How does an antibody grip a surface where clustered carboxylates, a few arginines and exposed hydrophobic side chains lie close together? Charged groups need partners to repay the water they lose, while nonpolar ones need a close fit. The site here belongs to a 4'-phosphopantetheinyl transferase superfamily protein from Kocuria. All structures and binding changes below are computational predictions, not experimental observations.

Target: MGAVGVVALCAEGQVGIDIEAAGSAAFVGFDDVALHPAEHCTTDEERTRLWVRKEAILKAHGTGLVTDPRELRLDDDGTVLEGPPATVIDLDMGPGWTCAVAVTPPGPIKTVLV

Starting antibody Fv: VH: QVQLVQSGAEVKKPGASVKVSCKASGYTFTSLNIHWVRQAPGQGLEYMGWINPTSGRTNYAQKFQGRVTMTRDTSISTVYMEVRRLRSDDTAVYYCATLQNFSSVWGQGTLVTVSS VL: DIVMTQSPSSLSASVGDRVTITCRASQNINIHLHWYQHEPGKAPKLLIYAASNLQGGVTSRFSGSGSGTDFTLTISTLQPEDFATYYCLQYYESPRTFGGGTKVDIK

Structure prediction before any mutation:
Amino acid sequence: MGAVGVVALCAEGQVGIDIEAAGSAAFVGFDDVALHPAEHCTTDEERTRLWVRKEAILKAHGTGLVTDPRELRLDDDGTVLEGPPATVIDLDMGPGWTCAVAVTPPGPIKTVLV
Amino acid sequence: QVQLVQSGAEVKKPGASVKVSCKASGYTFTSLNIHWVRQAPGQGLEYMGWINPTSGRTNYAQKFQGRVTMTRDTSISTVYMEVRRLRSDDTAVYYCATLQNFSSVWGQGTLVTVSS
Amino acid sequence: DIVMTQSPSSLSASVGDRVTITCRASQNINIHLHWYQHEPGKAPKLLIYAASNLQGGVTSRFSGSGSGTDFTLTISTLQPEDFATYYCLQYYESPRTFGGGTKVDIK
């Protein structure tokens, strides 16, 4: 596997990033541990996308704020509708990967390809 | 930066269908849903639905369910929105847009005129 | 669907006036409301996101307030370029829905 690195920097606030193999979040019981009651996923790719977005958000908030991903509710665009506020965007790291970056407090995210 | 460029104006008769294209261009490494919004003459903005261009999944507002189909061609970074069984009240300017993360990038609009 | 009731549907104002536009949601949408400006011949432009946050590049004459069901867009000192139609958009529940719009005309 070739190594791909992603670095996220924030001048003010906190940042979190997560990357997973595509479809890798699809285990039995995923919905019970990861989904807010109002969230809905039908494919393993959708579950992995949602998980990666939530992990990025949780990492941006650190260990002291949110411990239960089910308390976060995201819409299909990744907007945080319920739970600790953040901005999250998907990063395209090529086929086979699902990646997201989040910042707190919420705000625009700019990406630079190096 | 992302730009959205739509196909040109169309004139159709009632009962026909129309397919409007929306091509994404410019620099982007994000996966963005493409939203569709229309405005009939003298009316407000009306939300139609979205397509995820990566997966092809769609969501339609209830008013348009069953008459609207959104598709994509990932090889040319283009999404399509088709309205079937056109009526005169489908005359409108149709916009595609990205709305993720408080972004607001809109296509230039496509006038569709339905007249006999 | 969440119904957004926008008031007034139109108004006439002079340059320099303070203008206030309201939206009421049919259910609690927390802060999940945007305000757009729509000028003839142009695509809609995002002014205020998440009820009260000024979009980058938008003049500070625009401000937003409210949460829950009642929201307000304010233009502190109306300028010639502000004569347009303004829309609220809720994104709390699918499908997203616009308010009916407020056309601001020169008096």

Numbering is sequential along each chain. Antibody residues are marked heavy-chain or light-chain, and all others belong to the target. Each variant is compared with the parent, the best design so far.

## Variant 1: heavy-chain 30

Consider heavy-chain T30I, which is predicted to help binding greatly. In CDR-H1, threonine has no stable contact, whereas isoleucine packs against target Ile89 and Thr111. Backbone hydrogen bonds also appear, from heavy-chain Thr28 to Thr111 and from heavy-chain Ser31 to Asp90. The larger nonpolar side chain probably seats the loop against these strands. This variant becomes the parent.

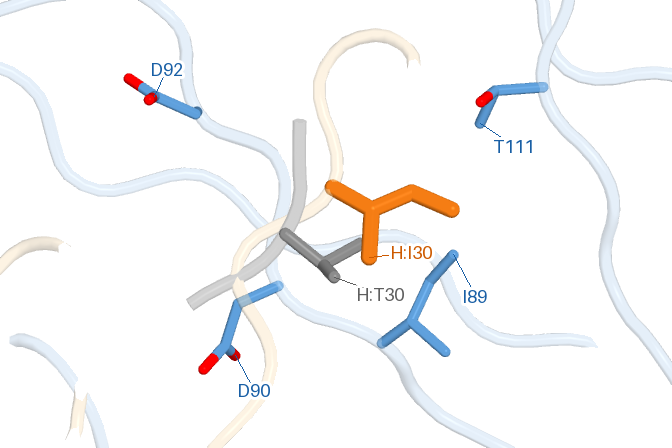
Heavy-chain T30I beside target Ile89, Asp90, Asp92 and Thr111, with the old side chain gray, the new one orange and target residues blue. The close-ups each come from a single predicted structure, whose polar contacts are dashed; the text goes by what most predictions agree on, which may be fewer bonds.

## Variant 2: heavy-chain 31, 33, 102 and light-chain 94

Heavy-chain S31E, N33I and F102S with light-chain S94G are expected to lower affinity sharply. The variant cannot be placed reliably on the target. In the parent, heavy-chain Asn33 hydrogen-bonds to Asp76 and Asp77, which an isoleucine side chain cannot do, and heavy-chain Phe102 covers Thr87, Pro106 and Gly107. The new glutamate might also repel Asp90, but these effects cannot be separated. The parent stays.

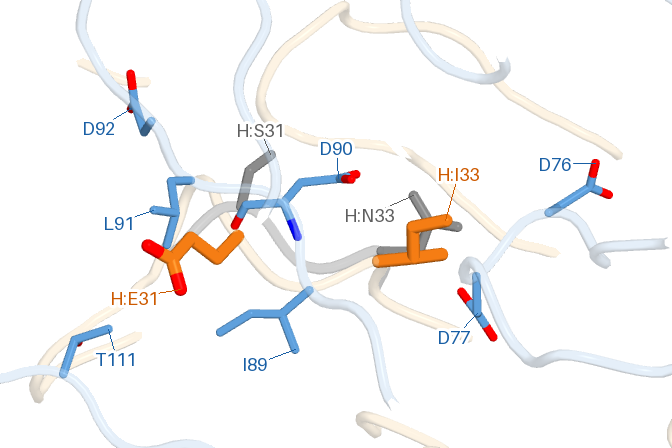
Heavy-chain N33I and S31E, overlaid on the parent's pose, near target Asp76, Asp77, Asp90 and Asp92.

## Variant 3: heavy-chain 29, 52, 100 and 101

With heavy-chain F29L, N52R, Q100R and N101E, predicted binding goes up. Heavy-chain Leu29 keeps the backbone bond to Asp92 and shifts its packing from Leu113 to Thr111. Heavy-chain Arg52 adds a salt bridge to Asp90, though it sits near the like charges of Arg49 and Arg53. Heavy-chain Arg100 keeps glutamine's contacts with Asp77 and also reaches the Val88 backbone, while heavy-chain Glu101 has no lasting contact. Added positive charge plausibly suits this acidic area, but this variant alone cannot assign credit. All four mutations carry forward.

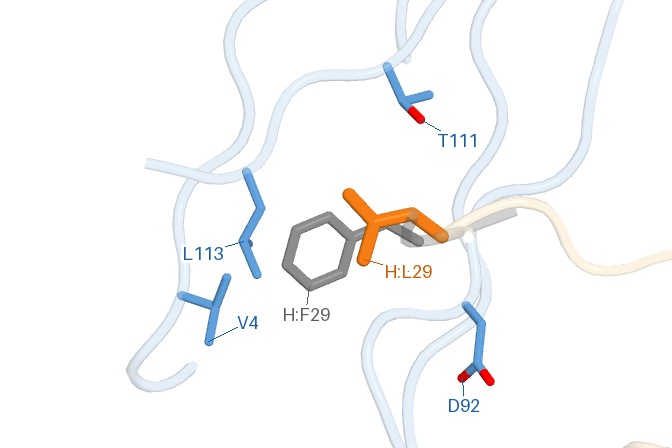
Heavy-chain F29L with target Val4, Asp92, Thr111 and Leu113.

## Variant 4: heavy-chain 29

The predicted annotation for heavy-chain L29F is strongly affinity-reducing. The restored phenylalanine loses leucine's contacts with Asp92 and Thr111. Heavy-chain Ile30 leaves Ile89, and heavy-chain Ser31 loses its backbone bond to Asp90. Phenylalanine did reach the target in an earlier parent, so its poor fit seems to depend on the accompanying mutations. Leucine stays.

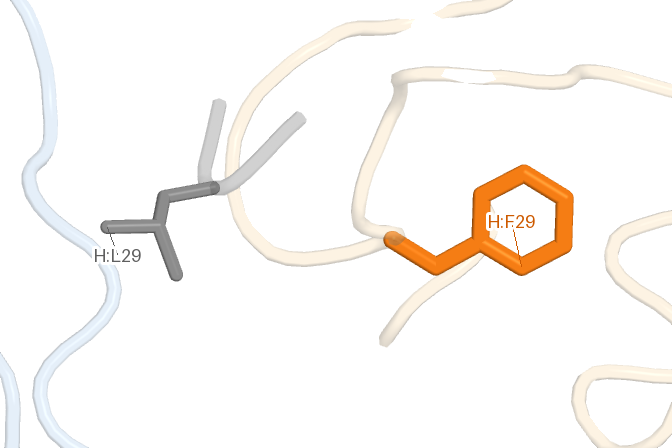
Heavy-chain L29F, with the parent overlaid on the new pose and no target residue near enough to draw.

## Variant 5: heavy-chain 27, 30, 57 and light-chain 93

With heavy-chain Y27H, I30K and R57N and light-chain E93R installed, the antibody is predicted to be a far inferior binder. Heavy-chain His27 loses tyrosine's packing on Leu113, and heavy-chain Lys30 trades Ile89 for a salt bridge with Asp92. Heavy-chain Asn57 gives up the salt bridge to Glu46. Light-chain Arg93 puts a positive charge beside Arg73, where glutamate had paired with it. The new ion pair apparently cannot cover these losses, and the parent stands.

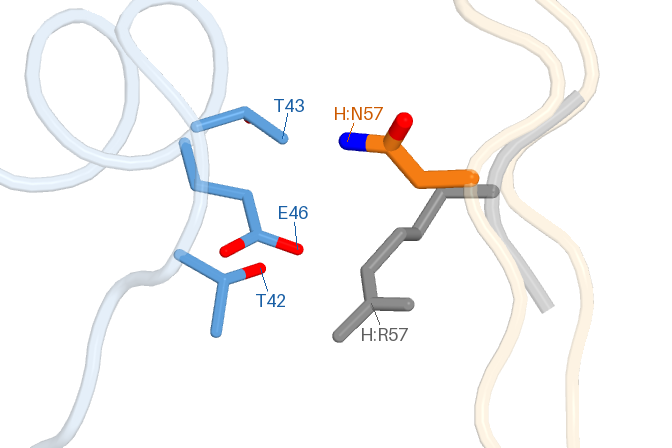
Heavy-chain R57N with target Thr42, Thr43 and Glu46.

## Variant 6: heavy-chain 102 and light-chain 32, 92, 96

Take heavy-chain F102Y with light-chain H32L, Y92H and R96N, a set predicted to hurt binding badly. No dependable pose emerges. In the parent, light-chain His32 hydrogen-bonds to the Leu81 backbone, light-chain Tyr92 to Arg73 and Glu82, and light-chain Arg96 pairs with Asp75 and Asp77. Losing that charge is a plausible cause, though it is not isolated here. None of the mutations is kept.

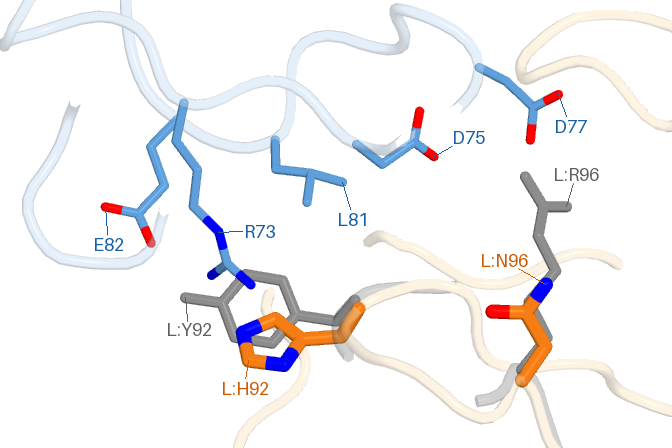
Light-chain Y92H and R96N, overlaid on the parent's pose, with target Arg73, Asp75, Asp77, Leu81 and Glu82.

## Variant 7: light-chain 92

Light-chain Y92L is expected to raise affinity. Leucine in CDR-L3 keeps the backbone bond to Arg73 but drops tyrosine's side-chain contacts with Arg73, Leu81 and Glu82, so local contacts do not explain the gain. Elsewhere, heavy-chain Arg52 loses its bridge to Asp90, while heavy-chain Thr28 regains a backbone bond to Thr111 and packs on Thr111 and Leu113. The smaller residue may let the antibody settle differently. This is the new parent.

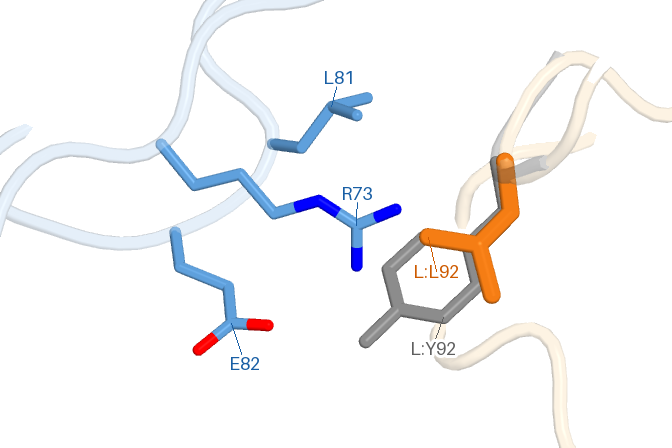
Light-chain Y92L with target Arg73, Leu81 and Glu82.

## Variant 8: light-chain 94

Under light-chain S94Y, modelled binding goes down steeply. Serine only grazes Asp76, and tyrosine does little more along Asp75 to Asp77. Heavy-chain Arg52 and Arg57 gain salt bridges to Asp76, but heavy-chain Thr28 leaves Thr111 and Leu113. The added bulk may shift the antibody at the expense of CDR-H1. Serine is retained.

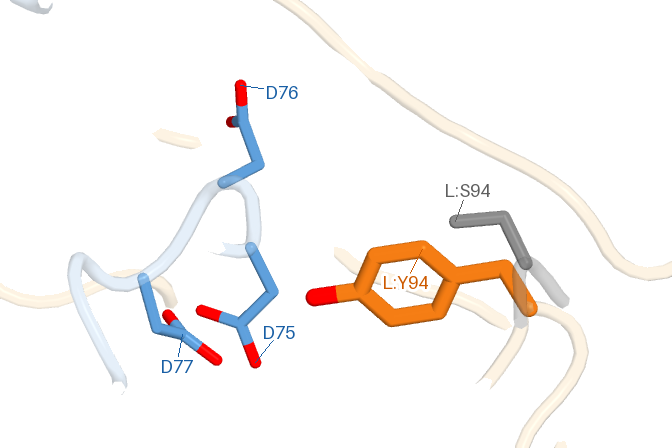
Light-chain S94Y with target Asp75, Asp76 and Asp77.

## Variant 9: heavy-chain 101

The computed annotation for heavy-chain E101Q is affinity-reducing. Glutamate merely brushes Thr79, and glutamine has no persistent contact. Neighboring heavy-chain Arg100 loses its packing on Asp77 and its hydrogen bond to Thr79, although heavy-chain Arg52 regains Asp90. The glutamate may act indirectly by positioning the arginine in CDR-H3, and it stays.

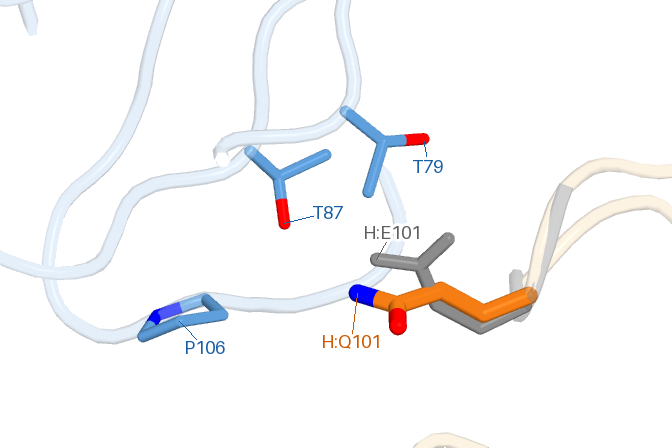
Heavy-chain E101Q with target Thr79, Thr87 and Pro106.

## Variant 10: heavy-chain 29, 31 and light-chain 92, 96

Carrying heavy-chain L29F and S31A with light-chain L92Y and R96K, the antibody is predicted to be an inferior binder. Heavy-chain Phe29 disengages, and heavy-chain Ala31 touches Asp90 without serine's backbone bond. Light-chain Tyr92 recovers its old contacts, while light-chain Lys96 pairs with Asp75 but not Asp77. Lysine's compact charged tip may be less able to span the aspartates, but the blame cannot be apportioned. The parent is unchanged.

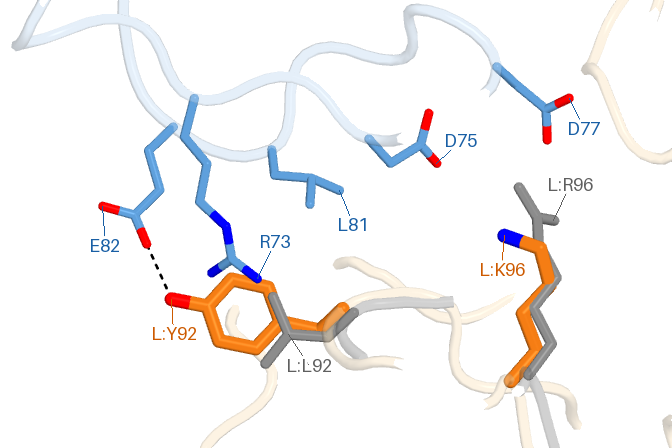
Light-chain L92Y and R96K with target Arg73, Asp75, Asp77, Leu81 and Glu82.

## Variant 11: light-chain 96

Now for light-chain R96L, which is predicted to hurt binding severely. The parent's arginine forms salt bridges with Asp75 and Asp77, and with leucine the pose becomes uncertain. A hydrocarbon would leave these carboxylates without their counter-charge, which likely explains so large an effect from one mutation. Arginine stays.

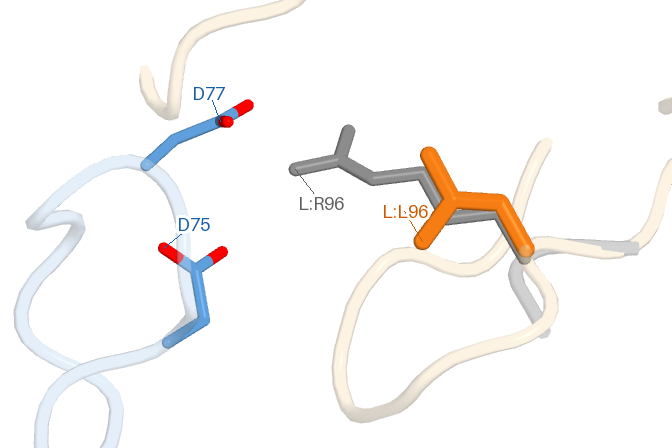
Light-chain R96L, overlaid on the parent's pose, with target Asp75 and Asp77.

## Variant 12: heavy-chain 32, 33, 57 and 100

Heavy-chain L32N, N33Y, R57Y and R100L are expected to lower affinity greatly. No trustworthy pose is found. The replaced residues had, respectively, packed on Ile89, bonded to Asp76 and Asp77, paired with Glu46, and bonded to Asp77, Thr79 and Val88. Stripping positive charge from an acidic site probably contributes, though no single mutation can be blamed. The parent is kept.

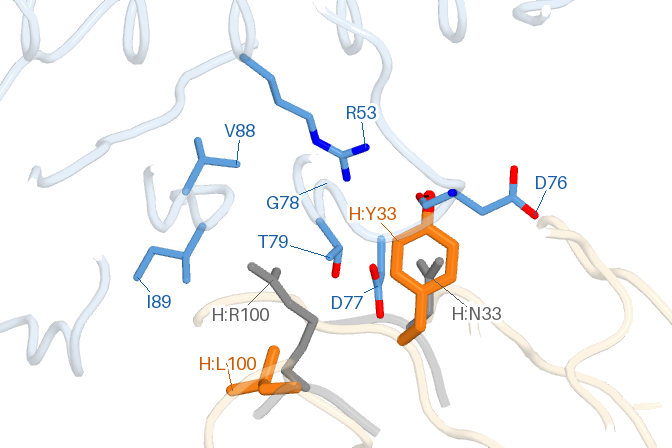
Heavy-chain R100L and N33Y with target Arg53, Asp76, Asp77, Thr79 and Val88.

## Variant 13: heavy-chain 50

With heavy-chain W50R, predicted binding falls a long way. Tryptophan in CDR-H2 packs against Asp76, and arginine replaces that packing with a salt bridge. Meanwhile heavy-chain Thr28 loses Thr111 and Leu113. The broad, rigid ring may support the pose in a way that a flexible cation cannot, even next to an aspartate. Tryptophan remains.

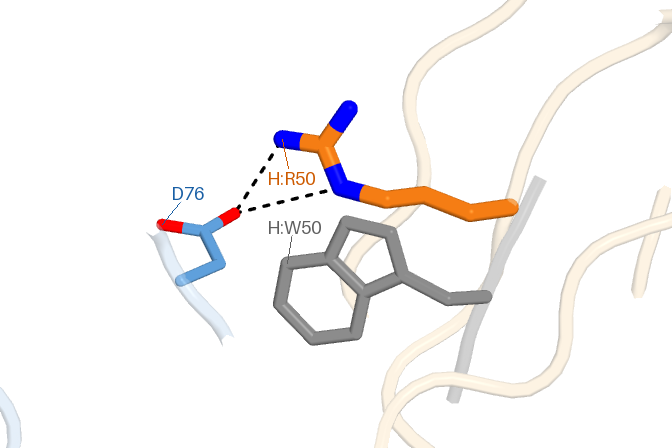
Heavy-chain W50R with target Asp76.

## Variant 14: heavy-chain 29, 55, 100 and light-chain 96

Heavy-chain L29F, S55T and R100Y with light-chain R96K are annotated as strongly affinity-reducing in the prediction. Heavy-chain Phe29 loses Asp92 and Leu113, and heavy-chain Thr55, like serine, only skims Glu45. Heavy-chain Tyr100 keeps the Val88 bond and packs on Thr87 but abandons Asp77 and Thr79. Light-chain Lys96 makes no salt bridge. Loosening both CDR-H1 and the hold on the acidic loop probably accounts for the drop, and the parent stays.

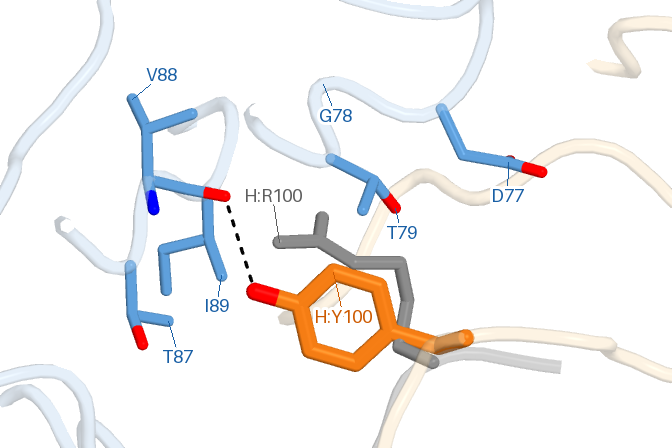
Heavy-chain R100Y with target Asp77, Thr79, Thr87 and Val88.

## Variant 15: heavy-chain 30

With heavy-chain I30T installed, the antibody is predicted to be a much poorer binder. Packing on Ile89 and Thr111 disappears, along with the contacts of heavy-chain Thr28. This mirrors variant 1 and supports the idea that isoleucine anchors the surrounding loop. It is retained.

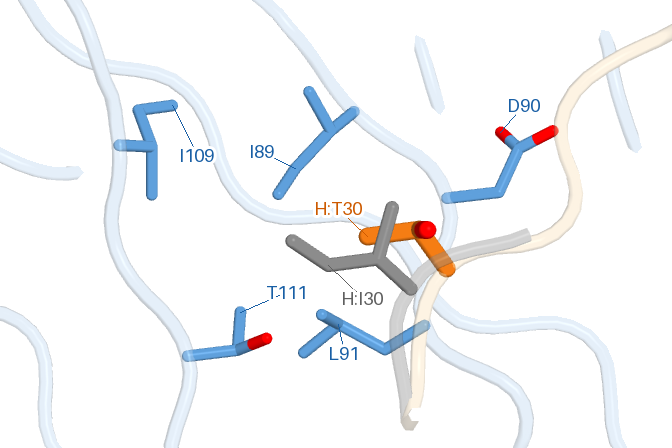
Heavy-chain I30T with target Ile89, Leu91, Ile109 and Thr111.

## Variant 16: heavy-chain 32, 52, 57 and 102

Consider heavy-chain L32A, R52Y, R57Q and F102W, together predicted to hurt binding. Heavy-chain Ala32 no longer reaches Ile89. Heavy-chain Tyr52 packs on Arg49, removing a like-charge pairing but also a bond to the Asp76 backbone. Heavy-chain Gln57 holds Glu46 by a hydrogen bond instead of a salt bridge, and heavy-chain Trp102 adds Thr87 to its contacts with Pro106 to Pro108. Heavy-chain Thr28 disengages again. The losses seem to outweigh the gains, so the parent holds.

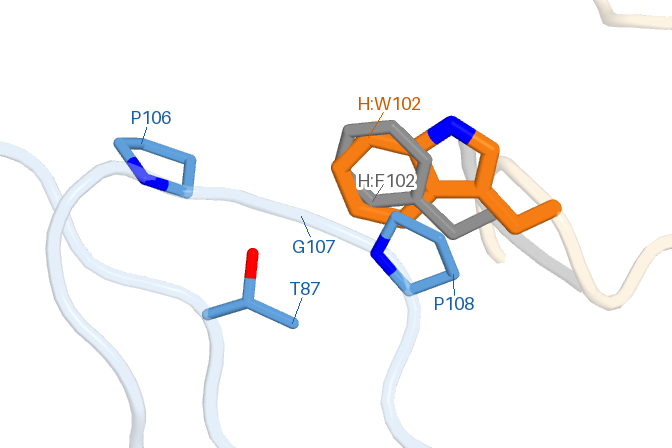
Heavy-chain F102W with target Thr87, Pro106, Gly107 and Pro108.

## Variant 17: heavy-chain 29

Heavy-chain L29F, now on the parent carrying light-chain Leu92, is expected to lower affinity substantially. Leucine's contacts with Asp92 and Leu113 vanish, heavy-chain Thr28 loses its bond to Thr111, and heavy-chain Ile30 leaves Ile89. As in variant 4, the ring appears to unseat CDR-H1. Leucine stays.

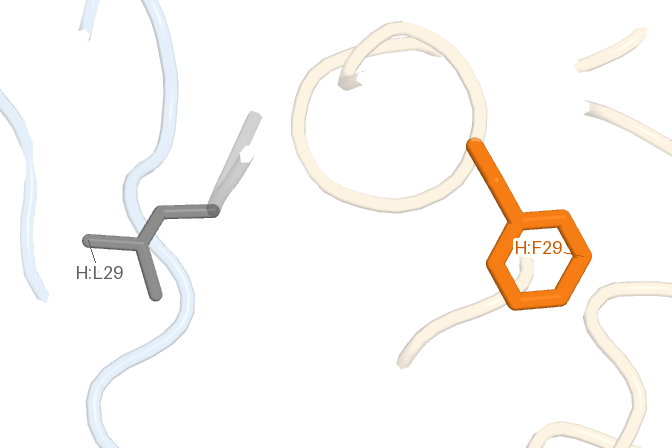
Heavy-chain L29F, with the parent overlaid on the new pose and no target residue within drawing range.

## What the target asks for

The best design is variant 7, which carries heavy-chain F29L, T30I, N52R, Q100R and N101E and light-chain Y92L. Its interface is modelled with confidence, and it is predicted to bind far better than the start.

Final design: VH: QVQLVQSGAEVKKPGASVKVSCKASGYTLISLNIHWVRQAPGQGLEYMGWIRPTSGRTNYAQKFQGRVTMTRDTSISTVYMEVRRLRSDDTAVYYCATLREFSSVWGQGTLVTVSS VL: DIVMTQSPSSLSASVGDRVTITCRASQNINIHLHWYQHEPGKAPKLLIYAASNLQGGVTSRFSGSGSGTDFTLTISTLQPEDFATYYCLQYLESPRTFGGGTKVDIK

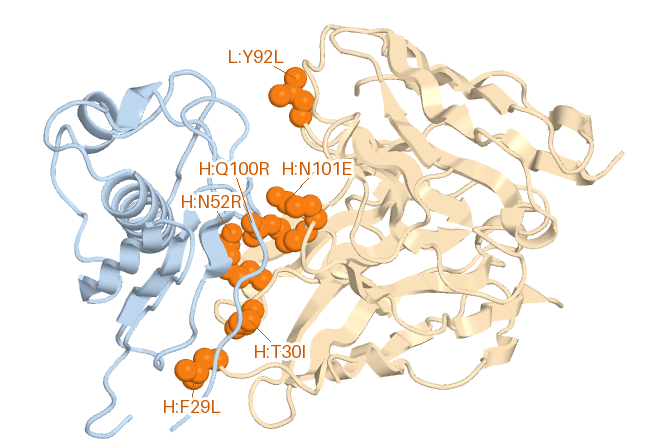
The final complex, with the target pale blue, the antibody pale orange and side chains that differ from the start shown as orange spheres.

The predictions favor aliphatic side chains in CDR-H1, against target Ile89, Thr111 and Leu113, with backbone bonds to Asp90, Asp92 and Thr111. Heavy-chain Ile30 and Leu29 have the clearest support, and heavy-chain Leu32 adds packing.

At the loop from Asp75 to Asp77, they favor light-chain Arg96 for charge and heavy-chain Trp50 for packing. Heavy-chain Asn33, His35 and Arg100 supply hydrogen bonds, with heavy-chain Glu101 preferred to glutamine alongside. Light-chain Leu92 is preferred to tyrosine. Heavy-chain Arg57 pairs with Glu46, light-chain Glu93 with Arg73, and heavy-chain Phe102 covers Pro106 to Pro108, though none of these is tested alone.

The predictions disfavor threonine at heavy-chain 30, phenylalanine at heavy-chain 29 in the later parents, tyrosine at light-chain 94 and loss of the charge at light-chain 96. They also warn against adding positive charge indiscriminately, since new salt bridges repeatedly fail to compensate when CDR-H1 loses its hold.